# Designing a minibinder against a DinB-like protein

A histidine, gathered with other histidines from the target's helices, is the landmark of this site on a DinB-like domain-containing protein. Around it lie an acidic loop, a basic stretch of helix and a loop of mostly nonpolar residues. The binder is a small protein of 71 residues and three helices.

Target sequence: MSFNLHKAIEVLERTPKVLTSLLEGLSDEWIYNNEGEETWSPFDVIGHLIHGEKTDWMVRTEVILSNGPDKTFAPFDRFAQFEQSKGKTISQLLEEFQKLRKNNLSILQSKHITDEDLNKTGIHPALGNTTLKHLLSTWVAHDLGHIAQISRVMAKQYKNDVGPWREYLAILDR

Starting binder: SNDMSPEATRFMREQFERLEEHQAAMMAKGPGAAEALRAALDREAARGRRLGLTESEIDRIISEVADEVLF

Every structure and binding outcome described here comes from computational prediction, and none has been measured. Each variant is built on, and compared with, the working design, meaning the best one so far. Mutations are always in the binder.

## The first helix and the ends of the chain

What happens with F16->D + L70->F? Binder F16, in helix 1, rests against target R78, while binder L70, in helix 3, touches target H124 and hydrogen bonds to it through the backbone.

The variant is predicted to bind far more weakly and is dropped. It has no reliable pose, so its contacts cannot be read. An aromatic ring pairs well with the flat, charged end of an arginine, and losing that may matter, but either mutation could be responsible.

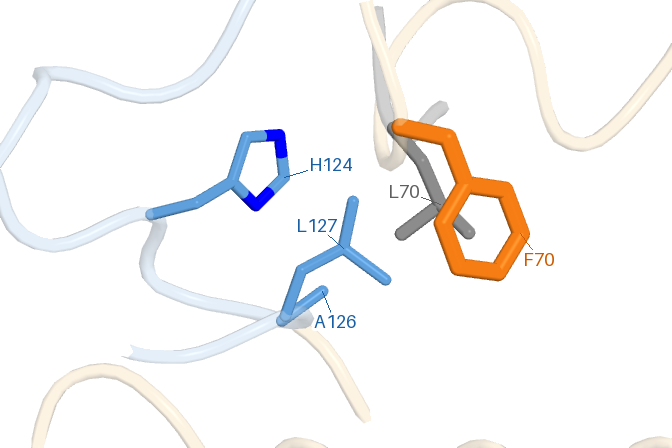
L70->F near target H124, A126 and L127, with the old side chain gray, the new one orange and target residues blue. These views use one predicted model apiece and draw its polar contacts as dashes; a bond that most other predictions lack is treated as absent in the text.

How does N2->D + R13->F fare? Binder N2, in the opening loop, lies against target G36, and binder R13, in helix 1, forms salt bridges with target E37 and E38.

This is a poorer predicted binder. D2 only grazes the target, and F13 stays against target E38 without the salt bridges. New packing elsewhere, on target P125, A126 and L127, does not compensate. Removing a positive charge and adding a negative one probably suits the acidic loop badly.

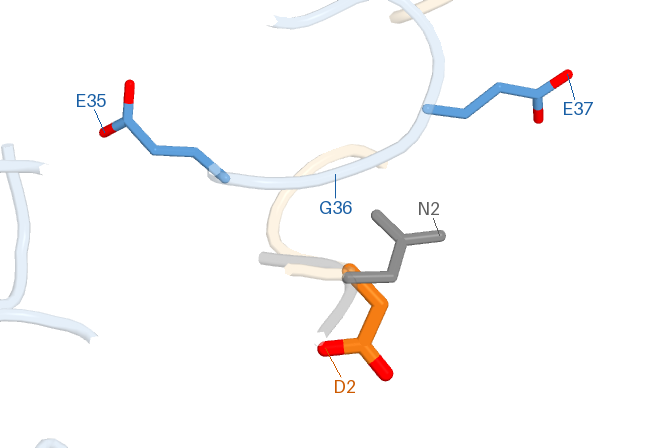
N2->D beside target E35, G36 and E37.

What about N2->F + F16->Q, which puts a ring at the loop position touching target G36 and an amide at the helix position touching target R78?

The pair is predicted to be deleterious, and the binder's placement becomes uncertain. Glutamine may be a poor substitute for the ring at position 16, though its effect cannot be separated from that of F2.

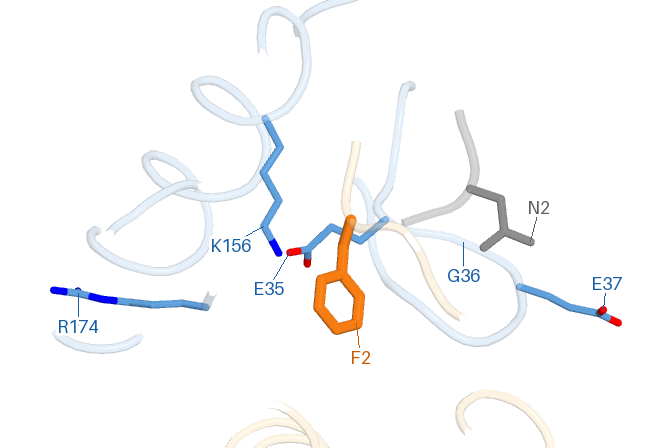
N2->F, laid onto the earlier design's pose, with target E35, G36, E37, K156 and R174.

Does N2->H + E68->D help or hurt? Besides altering the contact with target G36, it shortens binder E68 in helix 3, which leans on target W40 and R78 and forms a salt bridge with the latter.

The variant is inferior by the score. H2 merely brushes the acidic loop, and D68 keeps target W40 but loses R78, probably for lack of reach. Binder D67 also loses its hydrogen bond to target H48, and binder M4 and M12 lose contacts with the acidic loop, so the cost could arise at either end.

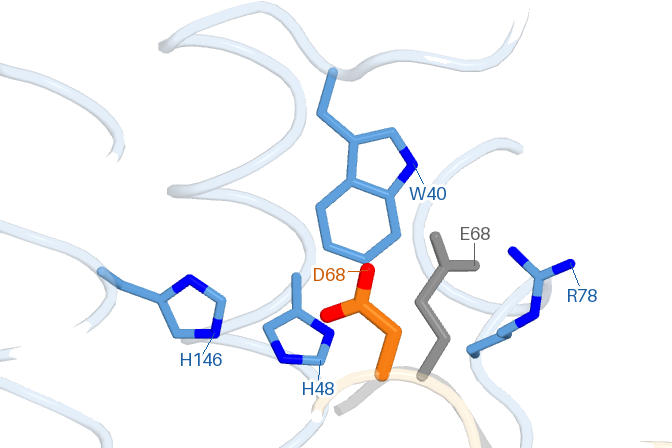
E68->D among target W40, H48, R78 and H146.

## The histidine cluster and its charged surroundings

What does D67->P do? Binder D67, in helix 3, hydrogen bonds to target H48, H142 and H146.

It is predicted to destabilize the complex severely, leaving no dependable pose. Proline cannot replace the carboxylate's hydrogen bonds, and it lacks the backbone NH that a helix uses. Both lost bonding and a distorted helix are plausible causes.

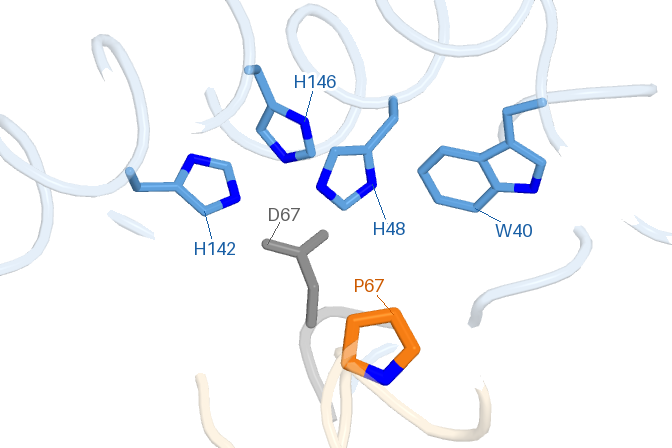
D67->P with target W40, H48, H142 and H146.

How do the new charges of T9->K + F16->E play out in helix 1? Binder T9 touches target E37, and F16 lies on target R78.

Predicted binding is much weaker, and no clear arrangement emerges. On paper each new charge complements its neighbor, but a salt bridge also needs suitable geometry and must repay the cost of shedding water. Loss of the ring is again a suspect, although K9 may contribute.

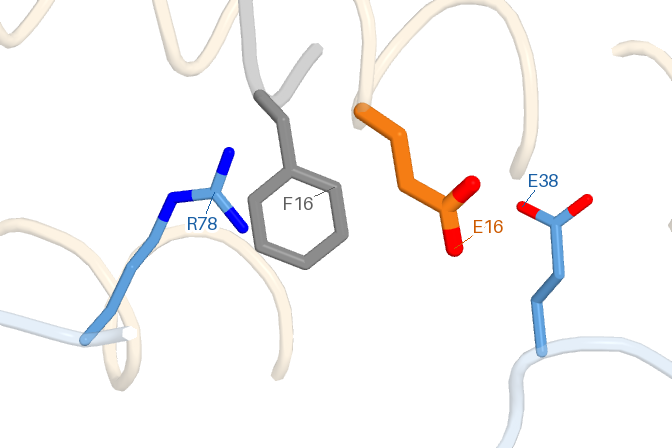
F16->E near target E38 and R78.

What follows from the charge reversal R60->E? Binder R60, in helix 3, forms a salt bridge with target E35, packs against target R152 and R174, and hydrogen bonds to the R174 backbone. It also sits close to the positive charges of target R152 and K156.

The reversal is predicted to be strongly deleterious, with no trustworthy pose. The arginine's reach and bonding apparently outweigh any repulsion from its basic neighbors, and a glutamate might itself be repelled by target E35.

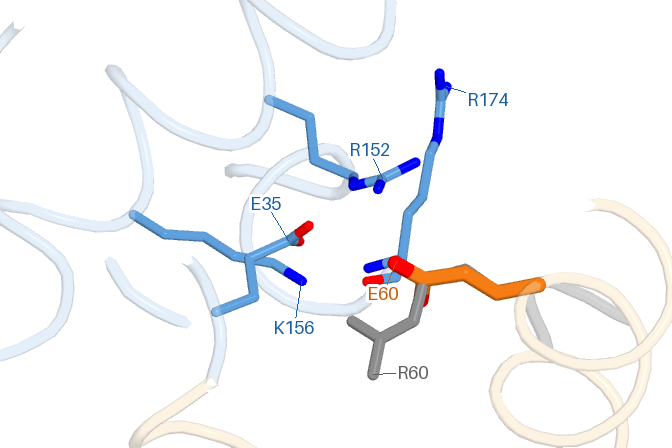
Binder R60->E, laid onto the earlier design's pose, with target E35, R152, K156 and R174.

What is the effect of V69->S, at a helix 3 position that only skims target F76 and R78?

The result is a far poorer predicted binder that cannot be placed with confidence. The interface contacts do not explain this. Valine may support the binder's own fold, beside D67 and E68, in a way that small, polar serine cannot.

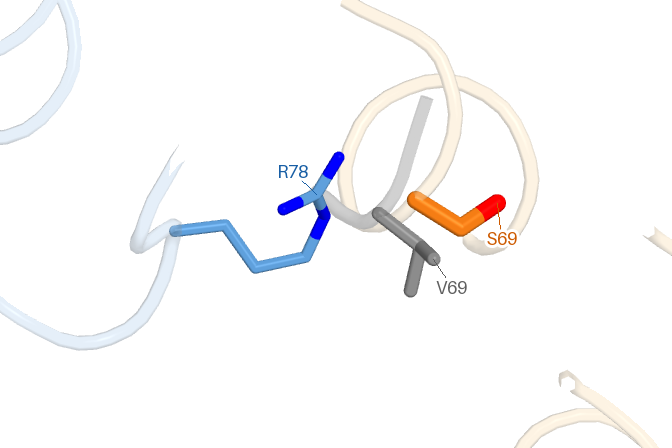
V69->S near target R78.

## Around the target's nonpolar loop and R78

How does helix 1 take A25->D + M26->R? Binder A25 has no lasting contact with the target, and M26 lightly brushes target P125 and A126.

This variant is far inferior by the score, and its pose is unresolved. Charges beside a nonpolar patch may be costly, or they may disturb the binder's helix. Neither mutation can be singled out.

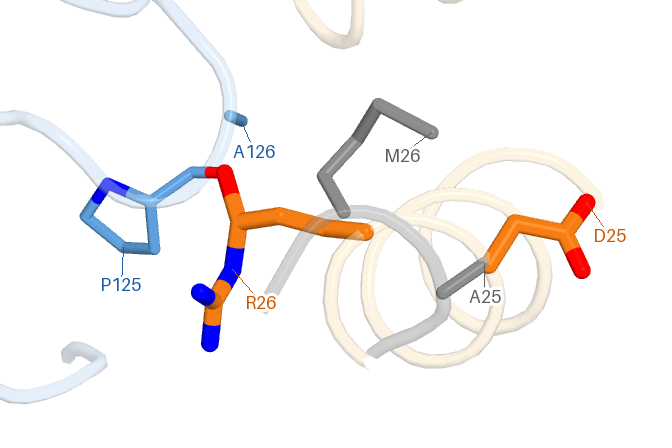
A25->D + M26->R beside target P125 and A126.

What does F16->D do alone, replacing the ring on target R78 while binder L70 stays in place?

It is predicted to bind more weakly, again without a reliable pose. This isolates position 16 and suggests that an opposite charge does not replace the ring's packing on the arginine. The setback is smaller than with F16->D + L70->F, hinting that F70 carries a cost of its own.

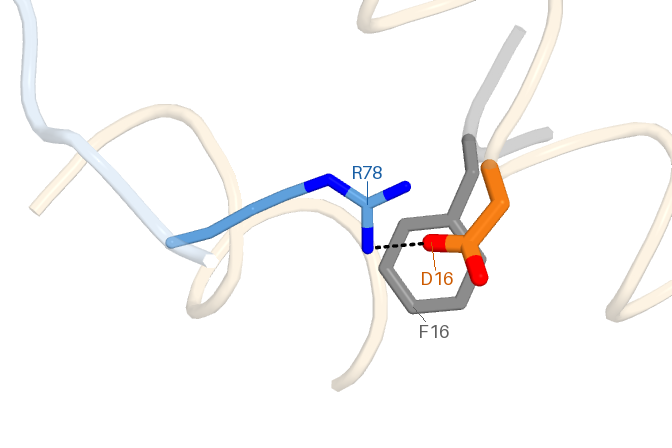
F16->D next to target R78.

Where does A33->G + A45->R lead? Binder A33, in the loop before helix 2, scarcely reaches target A126, and A45, within helix 2, makes no consistent target contact.

The pair is predicted to stabilize the complex, and both mutations enter the working design. G33 only grazes target A126 and L127, and R45 finds no steady partner on the target, so contacts offer little explanation. Glycine may ease the turn, or arginine may favor the binder's fold.

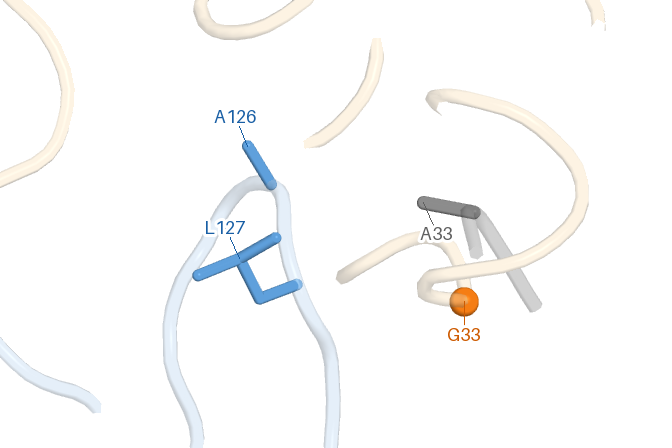
A33->G beside target A126 and L127.

What comes of the larger side chains in F16->W + A34->M? Binder F16 rests on target R78, and A34, in helix 2, shares a backbone hydrogen bond with target L127.

The combination is predicted to be highly deleterious. W16 touches target E38, W40 and R78 and hydrogen bonds to the E38 backbone, while M34 lies on target L127 and moves its backbone bond to A126. However, binder E20 loses its salt bridge to target R78, and binder Q23 leaves target P125 and A126. The added bulk may displace helix 1, a reminder that gains at a mutated residue can come with losses elsewhere.

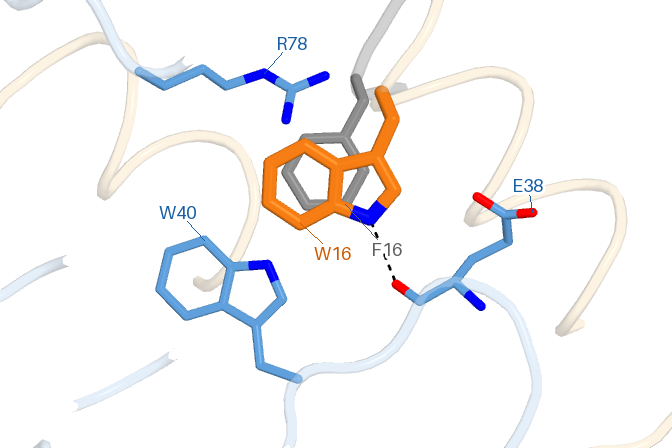
F16->W with target E38, W40 and R78, the old binder laid onto the new pose.

What happens when Q15->E + E68->Q moves a negative charge from helix 3 to helix 1? Binder Q15 has no regular target contact, whereas E68 touches target W40 and is salt-bridged to target R78.

The variant is predicted to bind more tightly and becomes the working design. Q68 still packs against target W40 and R78, now with a hydrogen bond to the arginine. E15 stays out of steady contact, and binder T9 slips off target E37. Together with the aspartate variant, this suggests that length matters more than charge at position 68, though neither mutation there is tested alone.

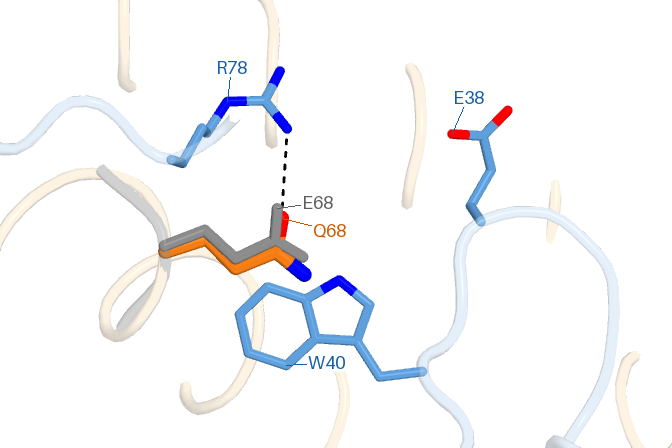
E68->Q among target E38, W40 and R78.

How does M26->Y compare, given that binder M26 in helix 1 now rests on target A126?

Tyrosine gives a poorer predicted binder, even though it reaches target P125 as well as A126. The contacts leave the decline unexplained. Flexible methionine may simply fit this edge more easily than a rigid ring.

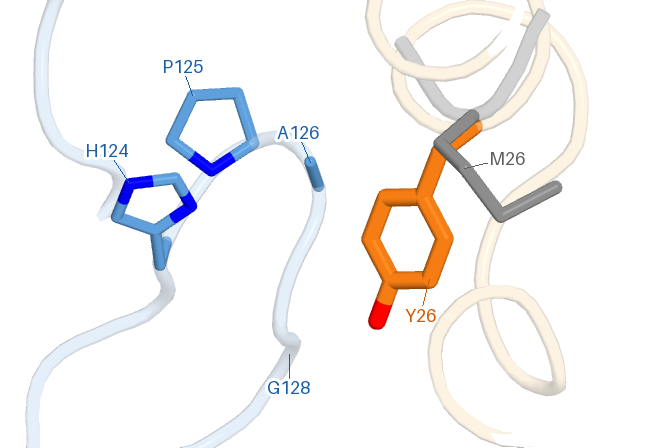
M26->Y with target H124, P125, A126 and G128.

## The acidic loop and the basic helix

What is the result of N2->T + R13->L? It changes the loop residue lying on target G36 and the helix 1 arginine paired with target E37 and E38.

These mutations are predicted to destabilize the complex. T2 has no lasting contact, and L13 touches target E38 but cannot form salt bridges. Binder T9 regains target E37, while binder M12 loses target E38. As with phenylalanine, a nonpolar residue at position 13 seems a poor exchange for the charge, although both variants also alter position 2.

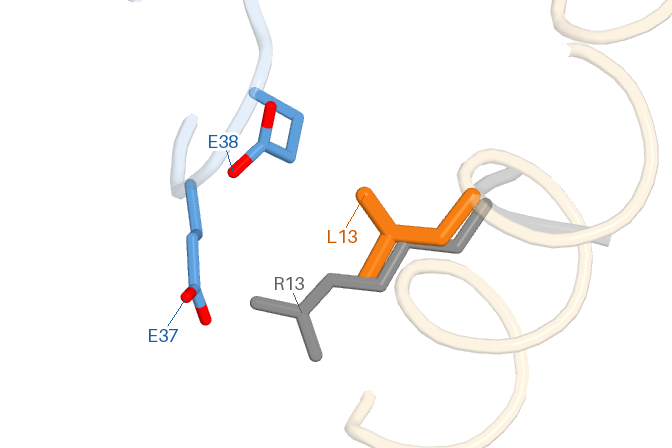
R13->L near target E37 and E38.

And D3->W + Q23->L? Binder D3, in the opening loop, forms salt bridges with target K156 and K159 and a backbone hydrogen bond with the like-charged target E35. Binder Q23, in helix 1, touches target A126.

The variant is inferior by the score. W3 keeps the backbone bond and spreads over target E35, K156, K159 and N160, and L23 meets target P125 and A126, while binder L70 stops packing against target H124. The lost salt bridges are a likely cost that broader packing does not repay, but L23 may share the responsibility.

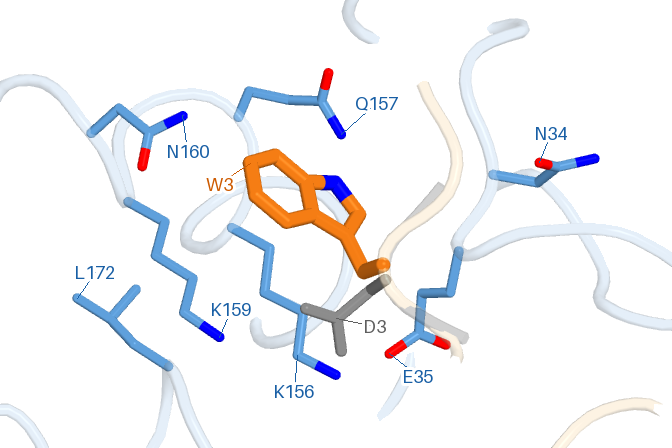
D3->W among target residues including E35, K156, K159 and N160.

What does shortening an acid with E64->D do? Binder E64, in helix 3, forms a salt bridge with target R152 while sitting near the negative charge of target E35.

The mutation is predicted to be beneficial and is kept. D64 has the same salt bridge and the same acidic neighbor. Farther away, binder H22 gains packing and a hydrogen bond to the backbone of target A126, and binder A34 settles against target L127. Binder R60 loses its salt bridge to target E35, and binder L70 its packing on target H124. The shorter side chain may let the binder seat itself a little differently.

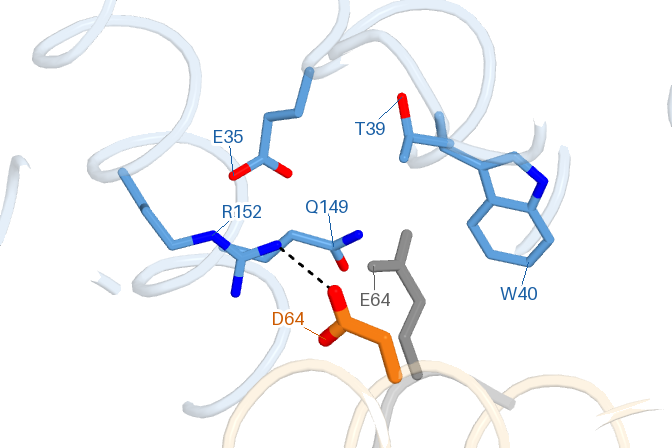
E64->D with target E35, T39, W40, Q149 and R152.

## The whole interface

The best design overall carries Q15->E + A33->G + A45->R + E64->D + E68->Q. It is a far better predicted binder than the starting design, with a confidently modelled interface.

Final binder: SNDMSPEATRFMREEFERLEEHQAAMMAKGPGGAEALRAALDRERARGRRLGLTESEIDRIISDVADQVLF

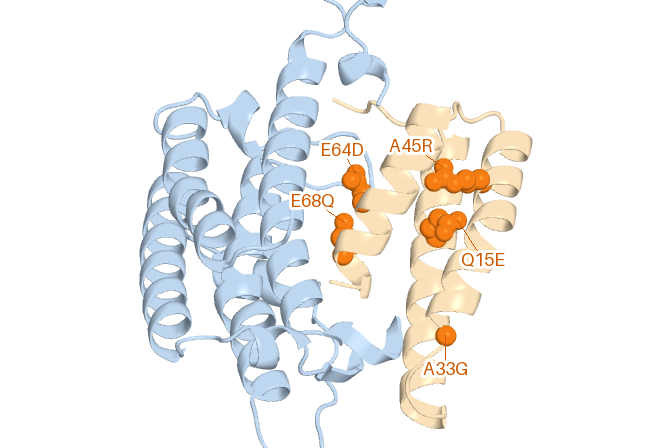
The final complex, with the target pale blue, the binder pale orange and the side chains that differ from the start as orange spheres.

On binder helix 3, the predictions favor an aspartate at 67 facing target H48, H142 and H146, an arginine at 60 lying along target R152 and R174, and a short acid at 64 paired with target R152. Position 68 appears to need a polar side chain long enough to reach both target W40 and R78. Binder F71 packs against target T138 and H142, though no variant tests it.

On helix 1, they favor phenylalanine at 16 against target R78, with binder E20 supplying the salt bridge. Charge pairing also seems valuable, with binder R13 facing target E37 and E38 and binder D3 facing target K156 and K159. Beside the target's nonpolar loop, the preferred design has methionine at 26 and small residues at 33 and 34.

The predictions argue against proline at 67, an acid at 60 or 16, tyrosine at 26 and serine at 69, even though that last position hardly meets the target. With less certainty, because the mutations come in pairs, they also discourage extra bulk at 16 and 34 and trading the salt bridges at 3 and 13 for nonpolar contact.